The starting design is a 64-residue minibinder modelled against a 4Fe-4S ferredoxin-type domain-containing protein from a Candidatus Lokiarchaeota archaeon.

Target sequence: MNMKAKKFYSPVITLVEVCHKCRACVYICPVKAIKFGVSELIVDRKKCAEYIFSTEDQECIECATECHTGALSLQLFEINEDGEVRRIEED

Starting binder: PLVVEARIMRDGMVRDEIDRTLNTVDEAIAMVRRLKREHHNIAHLGVAGDSEREMAEVERVIPQ

Predicted starting complex, target first:
């Protein structure tokens, strides 16, 4: 059975050493999908995806643009009908 | 709601991520246990949510 999956870009901290935890990304996110866990930033990617799919352009760059140190980059993910999100490689 | 995520090693590097957003502690614990059962190369397994009590309950299961 082929489950439909939809692709979207979502933020990842790729340069942890330049993240000073200023929380700019938390404040700018339109759906407040970015949260601090115990030791790291965790993204509610389902919220992120749902917002993106509601837009005409099918993208959101707000958190990466607001991150002045460049600690965040956008990576490709997919979400299936059950709400499970997986990071995928670009081809 | 609770976000459970796993970052998984592939070829000696952290390349894969699986996550879900769940409504209850019991669902989150079940997801943690499923991820551990299905993947033996988990580099990081974490939880985040609005309730410290709920996060702590899930976090107790993570190191097992």
């Amino acid at each position: 059975m082929n489950m439909k999956a939809k692709k979207f870009y979502s933020p990842v901290i790729t340069l942890v050493e330049v993240c000073h935890k200023c929380r700019a990304c938390v404040y700018i996110c339109p759906v407040k999908a970015i949260k601090f866990g115990v030791s790291e930033l965790i993204v509610d990617r389902k919220k992120c995806a749902e917002y993106i799919f509601s837009t005409e352009d099918q993208e959101c760059i707000e958190c990466a643009t607001e991150c002045h140190t460049g600690a965040l980059s956008l990576q490709l993910f997919e979400i299936n009908e059950d709400g499970e999100v997986r990071r995928i490689e670009e081809d | 709601p609770l976000v459970v995520e796993a970052r998984i090693m592939r070829d000696g590097m952290v390349r894969d991520e699986i996550d879900r957003t769940l409504n209850t502690v019991d669902e989150a614990i079940a997801m943690v246990r499923r991820l551990k059962r299905e993947h033996h190369n988990i580099a990081h397994l974490g939880v985040a949510g609005d309730s410290e009590r709920e996060m702590a309950e899930v976090e107790r299961v993570i190191p097992q």

The binder's second strand pairs with a target strand, with backbone hydrogen bonds from E17 and D19 to target R87 and V85. Both acidic side chains also form salt bridges with target R45, while the first and third strands rest against target E40, I42 and D44. All structures and binding changes here come from computation, and none has been checked by experiment.

## Mutant 1

H44, on the binder's third strand, lies against target E40 and hydrogen-bonds to it. Would H44M strengthen binding?

Yes, binding is predicted to strengthen, and this mutant becomes the reference, the design on which substitutions are made and judged. M44 still touches target E40, without the hydrogen bond. Binder E5 gains a salt bridge to target R45, while binder R20 loses one to target E84, so the benefit may come from local packing or these wider shifts.

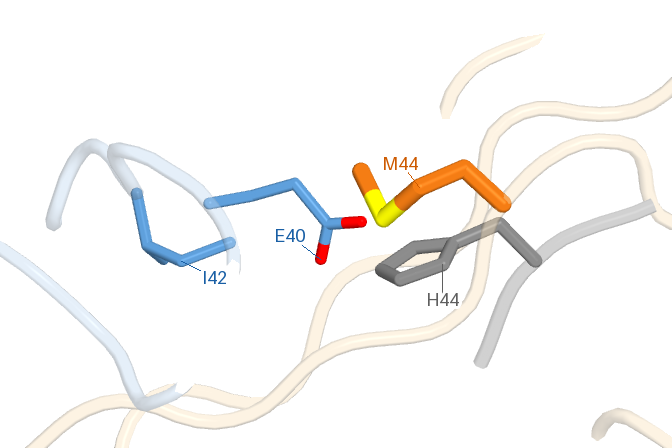
H44M beside target E40 and I42, with the old side chain gray, the new one orange and target residues blue. Throughout, dashed lines are the polar contacts of just the one model drawn; the discussion ignores those that don't recur across predictions.

## Mutant 2

E5, on the first strand, now pairs with target R45, and V14, on the second, grazes target R87. Is E5Y with V14L worth pursuing?

No, predicted binding is far worse. Y5 lies against target I42, and L14 makes no lasting contact. Losing the salt bridge may contribute, but neither substitution is tested alone.

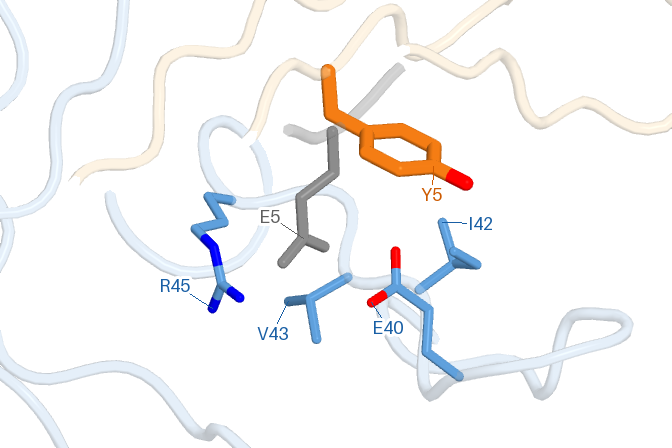
E5Y with target E40, I42, V43 and R45.

## Mutant 3

Could E5P, replacing the same partner of target R45, boost affinity?

No, predicted affinity falls sharply, and the binder cannot be placed reliably. Proline removes both the charge and a backbone hydrogen-bond donor, which may disturb the first strand.

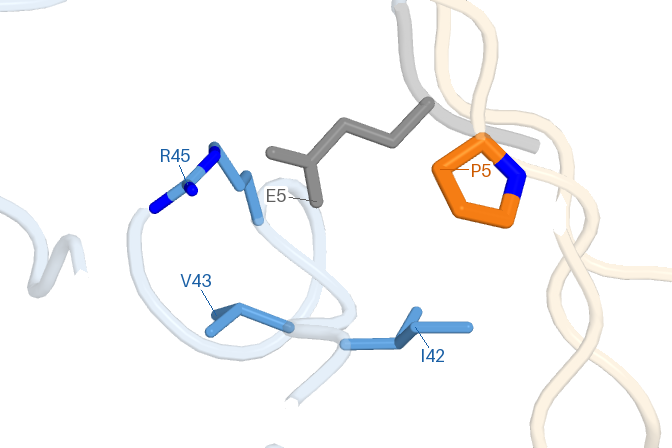
E5P with target I42, V43 and R45.

## Mutant 4

Second-strand R20 touches target E84 and hydrogen-bonds to the backbone of target D82, while second-helix M55 rests on target G37. Would R20M with M55S tighten binding?

No, binding is expected to weaken greatly. M20 keeps only the contact with target E84, S55 has no stable partner, and binder E5 loses its salt bridge. Any of these losses could matter.

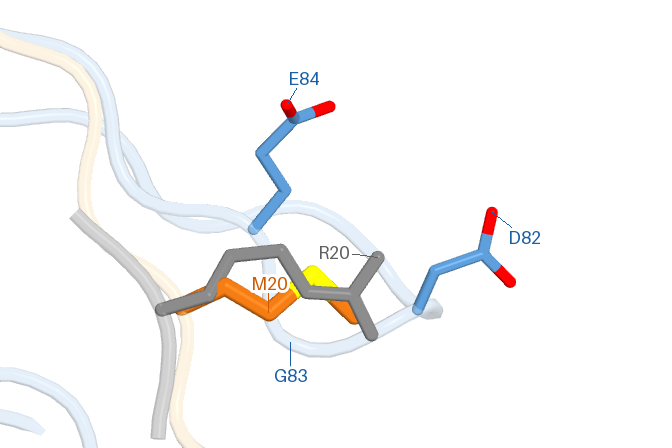
R20M with target D82, G83 and E84.

## Mutant 5

In the reference, second-strand R15 only brushes target R87. Is R15A a useful substitution?

No, it is predicted to bind worse. A15 makes a backbone hydrogen bond to target R87, so the contacts do not explain the decline.

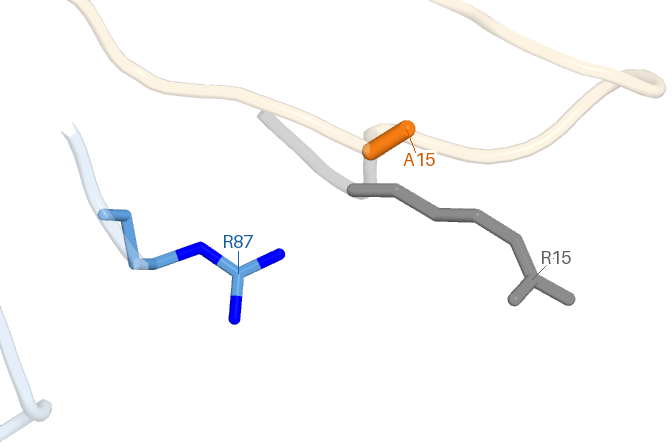
R15A with target R87.

## Mutant 6

Binder E5 pairs with target R45, and second-strand I18 lies against target E84 and R86. Could E5Q with I18Y raise affinity?

No, computed binding is much weaker, with no dependable bound arrangement. The lost charge or a bulky ring crowding the paired strands could be responsible.

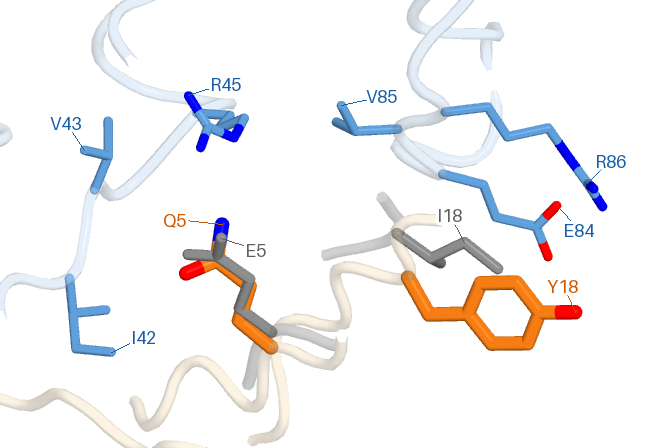
E5Q and I18Y with target I42, R45, E84 and R86.

## Mutant 7

On the second helix, M55 and E59 touch target G37 and V38, respectively. Would the binder hold more tightly with M55L and E59M?

No, predicted binding stays about the same, and the reference stands. Neither new side chain keeps a steady contact, suggesting that this packing is dispensable. Binder R20 regains its salt bridge to target E84 as binder E5 loses its own.

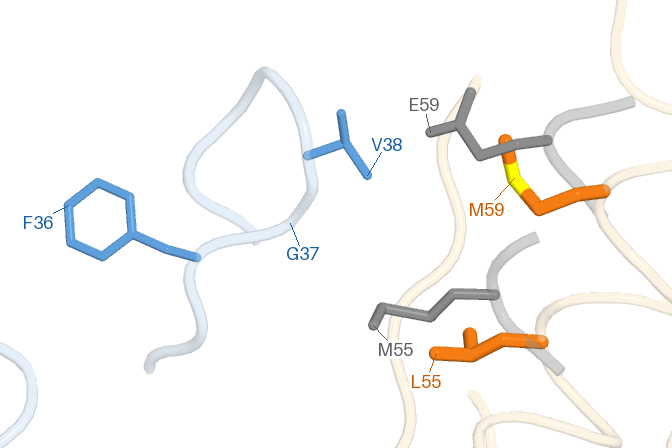
M55L and E59M with target F36, G37 and V38.

## Mutant 8

Binder M44 sits on target E40, and binder M55 on target G37. Is M44N with M55I worth taking further?

No, it is predicted to bind far worse, and its placement is uncertain. Short, polar asparagine may forfeit methionine's packing, or beta-branched isoleucine may suit the helix poorly.

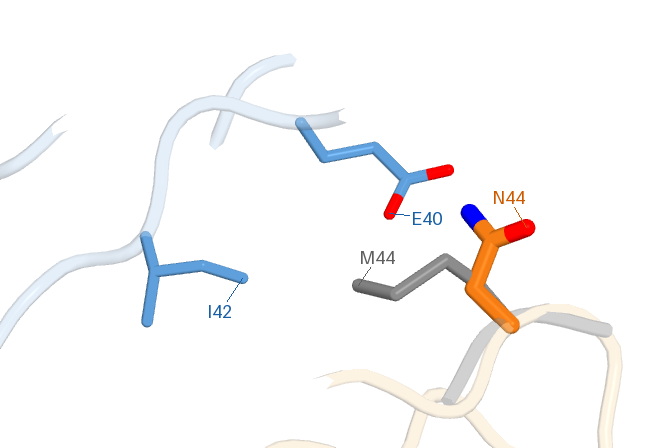
M44N laid onto the earlier design's pose, with target E40 and I42.

## Mutant 9

Binder R15 grazes target R87, while binder I18 contacts target E84 and R86. Could R15Q with I18H improve affinity?

No, modelled binding drops steeply, and no convincing complex emerges. Histidine may replace isoleucine's nonpolar packing poorly, but removing R15 is already unfavorable in R15A, so both may contribute.

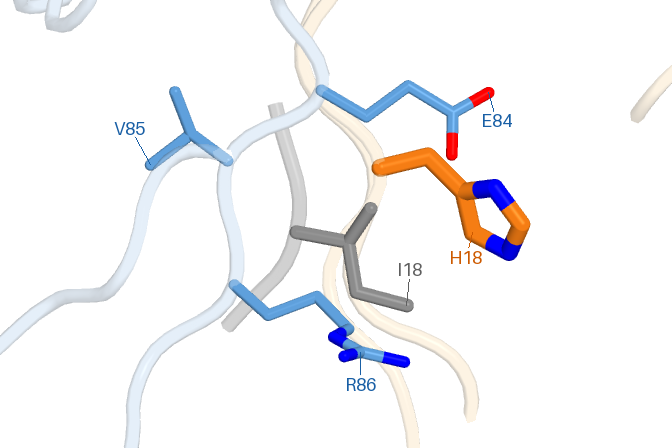
I18H with target E84, V85 and R86.

## Mutant 10

Second-strand D19 pairs with the backbone of target V85 and forms a salt bridge with target R45. First-helix R34 bridges to target E84 but sits near the like charge of target R86. Would D19Q with R34K strengthen binding?

Yes, predicted binding improves, and this becomes the reference. Q19 keeps the strand pairing and trades its salt bridge for hydrogen bonds to the backbone of target V43 and R45. K34 scarcely reaches target E84, and binder E5 loses its salt bridge. The new hydrogen bonds, reduced repulsion from target R86, or both may explain the gain.

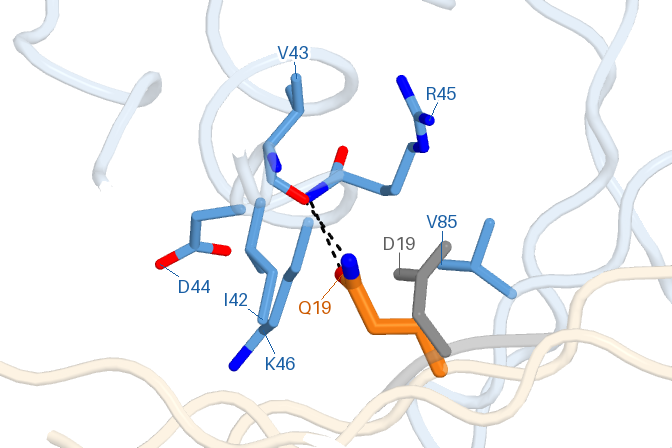
D19Q with target V43, R45 and V85.

## Mutant 11

Binder Q19 now bonds to the backbone of target V43, R45 and V85. Is Q19F worth pursuing?

No, predicted binding is far poorer, with no reliable docking. Phenylalanine cannot supply the amide's hydrogen bonds, and its ring may not fit.

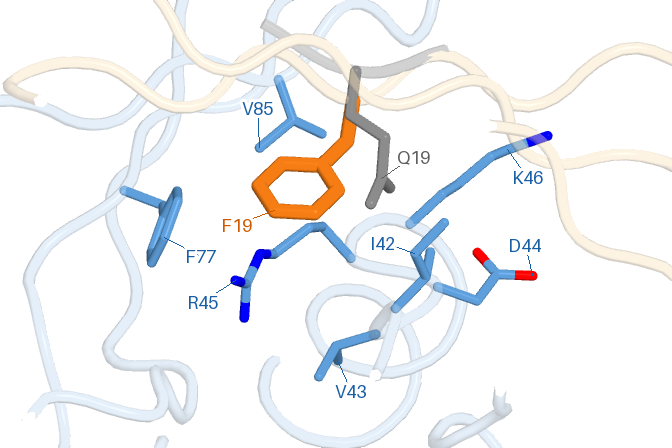
Q19F laid onto the earlier design's pose, with target V43, R45, F77 and V85.

## Mutant 12

Second-helix E59 leans on target V38. Could E59Y boost affinity?

No, affinity is expected to stay level. Y59 rests on the same valine, where the ring apparently adds little.

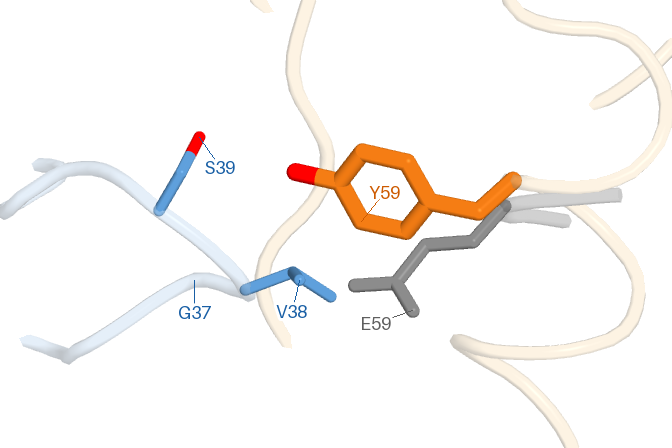
E59Y with target G37, V38 and S39.

## Mutant 13

Second-strand E17 bridges to target R45, touches target F77 and pairs with the backbone of target R87. Its neighbor I18 lies against target E84 and R86. Would E17D with I18G make binding stronger?

No, computed binding weakens greatly. D17 holds no steady contact, and G18 only skims target V85 and R86. Binder R7, R10 and R20 lose polar contacts, while binder R15 and D16 gain contacts with target E89 and R87. A shorter acid beside a flexible glycine plausibly loosens the strand pairing, though their effects cannot be separated.

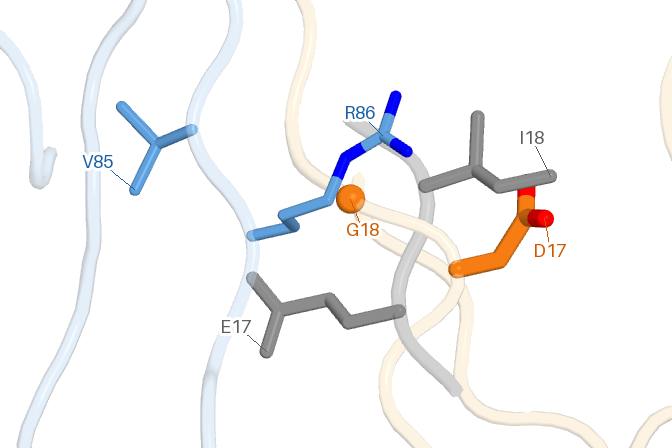
E17D and I18G with target V85 and R86, the old binder laid onto the new pose.

## Mutant 14

Third-strand G46 hardly reaches target I42. Is G46P worth keeping?

Not for binding, which is predicted to be about unchanged. P46 settles against target I42, but binder A48 loses contact with target K35, perhaps offsetting the gain.

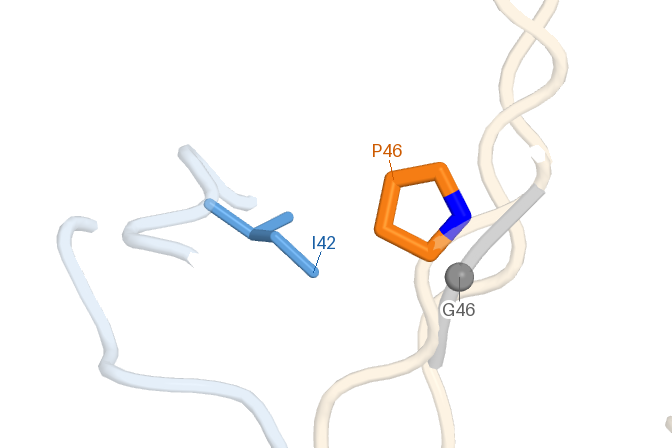
G46P with target I42.

## Mutant 15

Binder E59 still rests on target V38. Could E59L increase affinity?

No, modelled affinity stays about level. L59 only grazes the valine, again suggesting that this position contributes little.

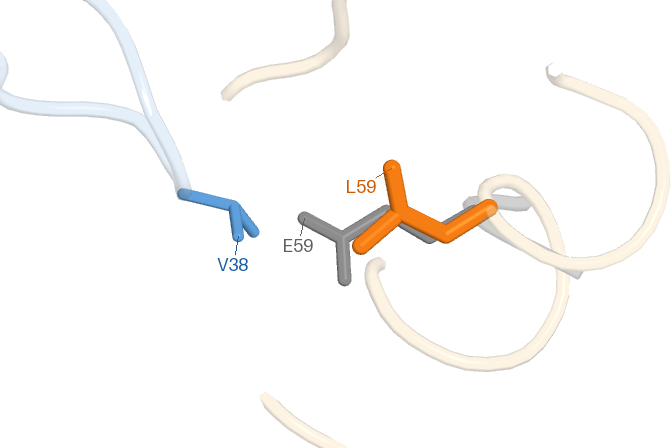
E59L with target V38.

## Mutant 16

In the current reference, first-strand E5 lightly touches target I42 and V43. Would E5D strengthen binding?

Yes, binding is predicted to strengthen, making this the new reference. D5 only brushes target I42. Binder T21 loses contacts with target D44 and K46, and binder A48 with target K35, so the contacts do not account for the improvement.

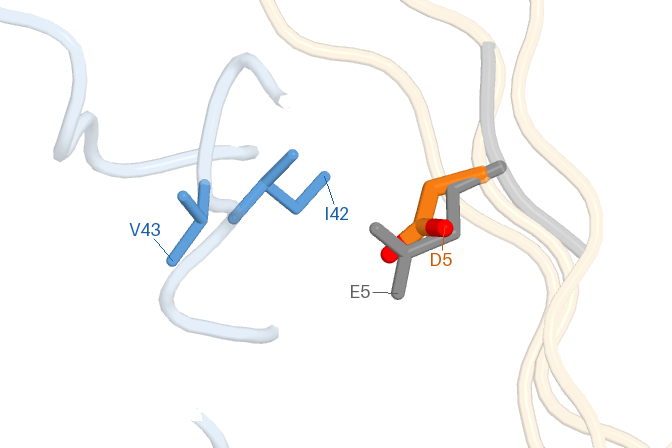
E5D with target I42 and V43.

## Mutant 17

Binder Q19 retains its hydrogen bonds to the backbone of target V43, R45 and V85. Does Q19Y merit pursuit?

No, it is predicted to bind far worse and has no trustworthy placement. As with phenylalanine, the ring probably fits poorly, and its hydroxyl appears unable to stand in for the amide.

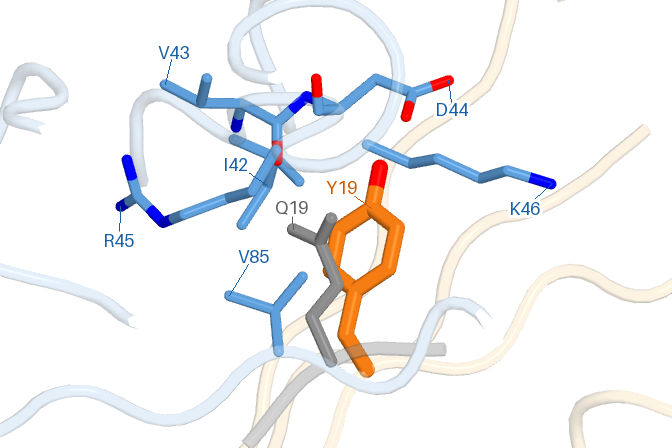
Q19Y with target V43, R45 and V85.

## Mutant 18

D50, in a binder loop, forms a salt bridge with target K35. Could D50N boost affinity?

No, predicted affinity is about the same, and the reference stands. N50 hydrogen-bonds to that lysine, so a neutral polar partner seems sufficient.

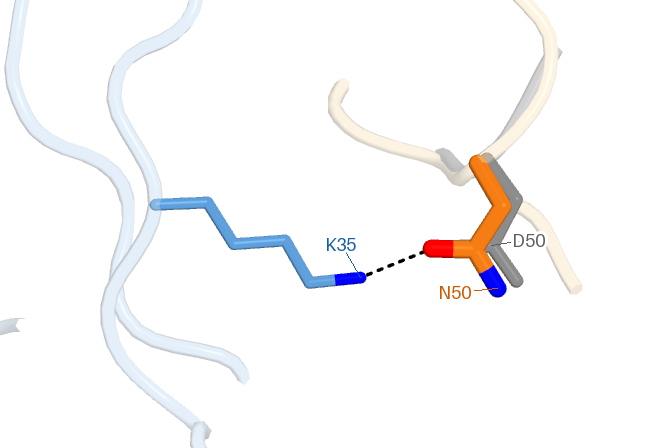
D50N with target K35.

## The resulting design

The best design is mutant 16, which carries E5D, D19Q, R34K and H44M. It is predicted to bind far better than the start, with a confidently modelled interface.

Final binder: PLVVDARIMRDGMVRDEIQRTLNTVDEAIAMVRKLKREHHNIAMLGVAGDSEREMAEVERVIPQ

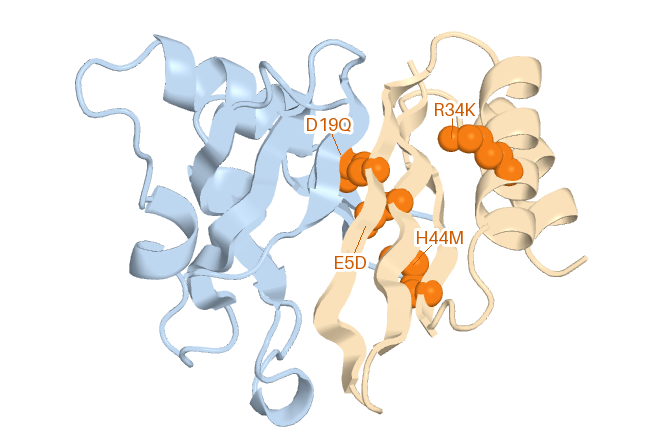
The final complex, with the target pale blue, the binder pale orange and side chains that differ from the start as orange spheres.

The predictions favor a binder whose second strand pairs with target V85 and R87. Along that strand, they favor glutamate at 17 to reach target R45, isoleucine at 18 against target E84 and R86, and glutamine at 19 to bond with the backbone of target V43 and R45. Arginines at 15 and 20 are best retained, and lysine at 34 accompanies the gain with Q19, although much of this evidence comes from paired substitutions. Single substitutions support methionine at binder position 44, against target E40, and the shorter acid, aspartate, at 5.

The predictions argue against aromatic rings at binder position 19, proline at 5, alanine at 15, and shortening 17 and 18 together. Binder positions 46, 50 and 59 tolerate the substitutions tried, with no predicted gain.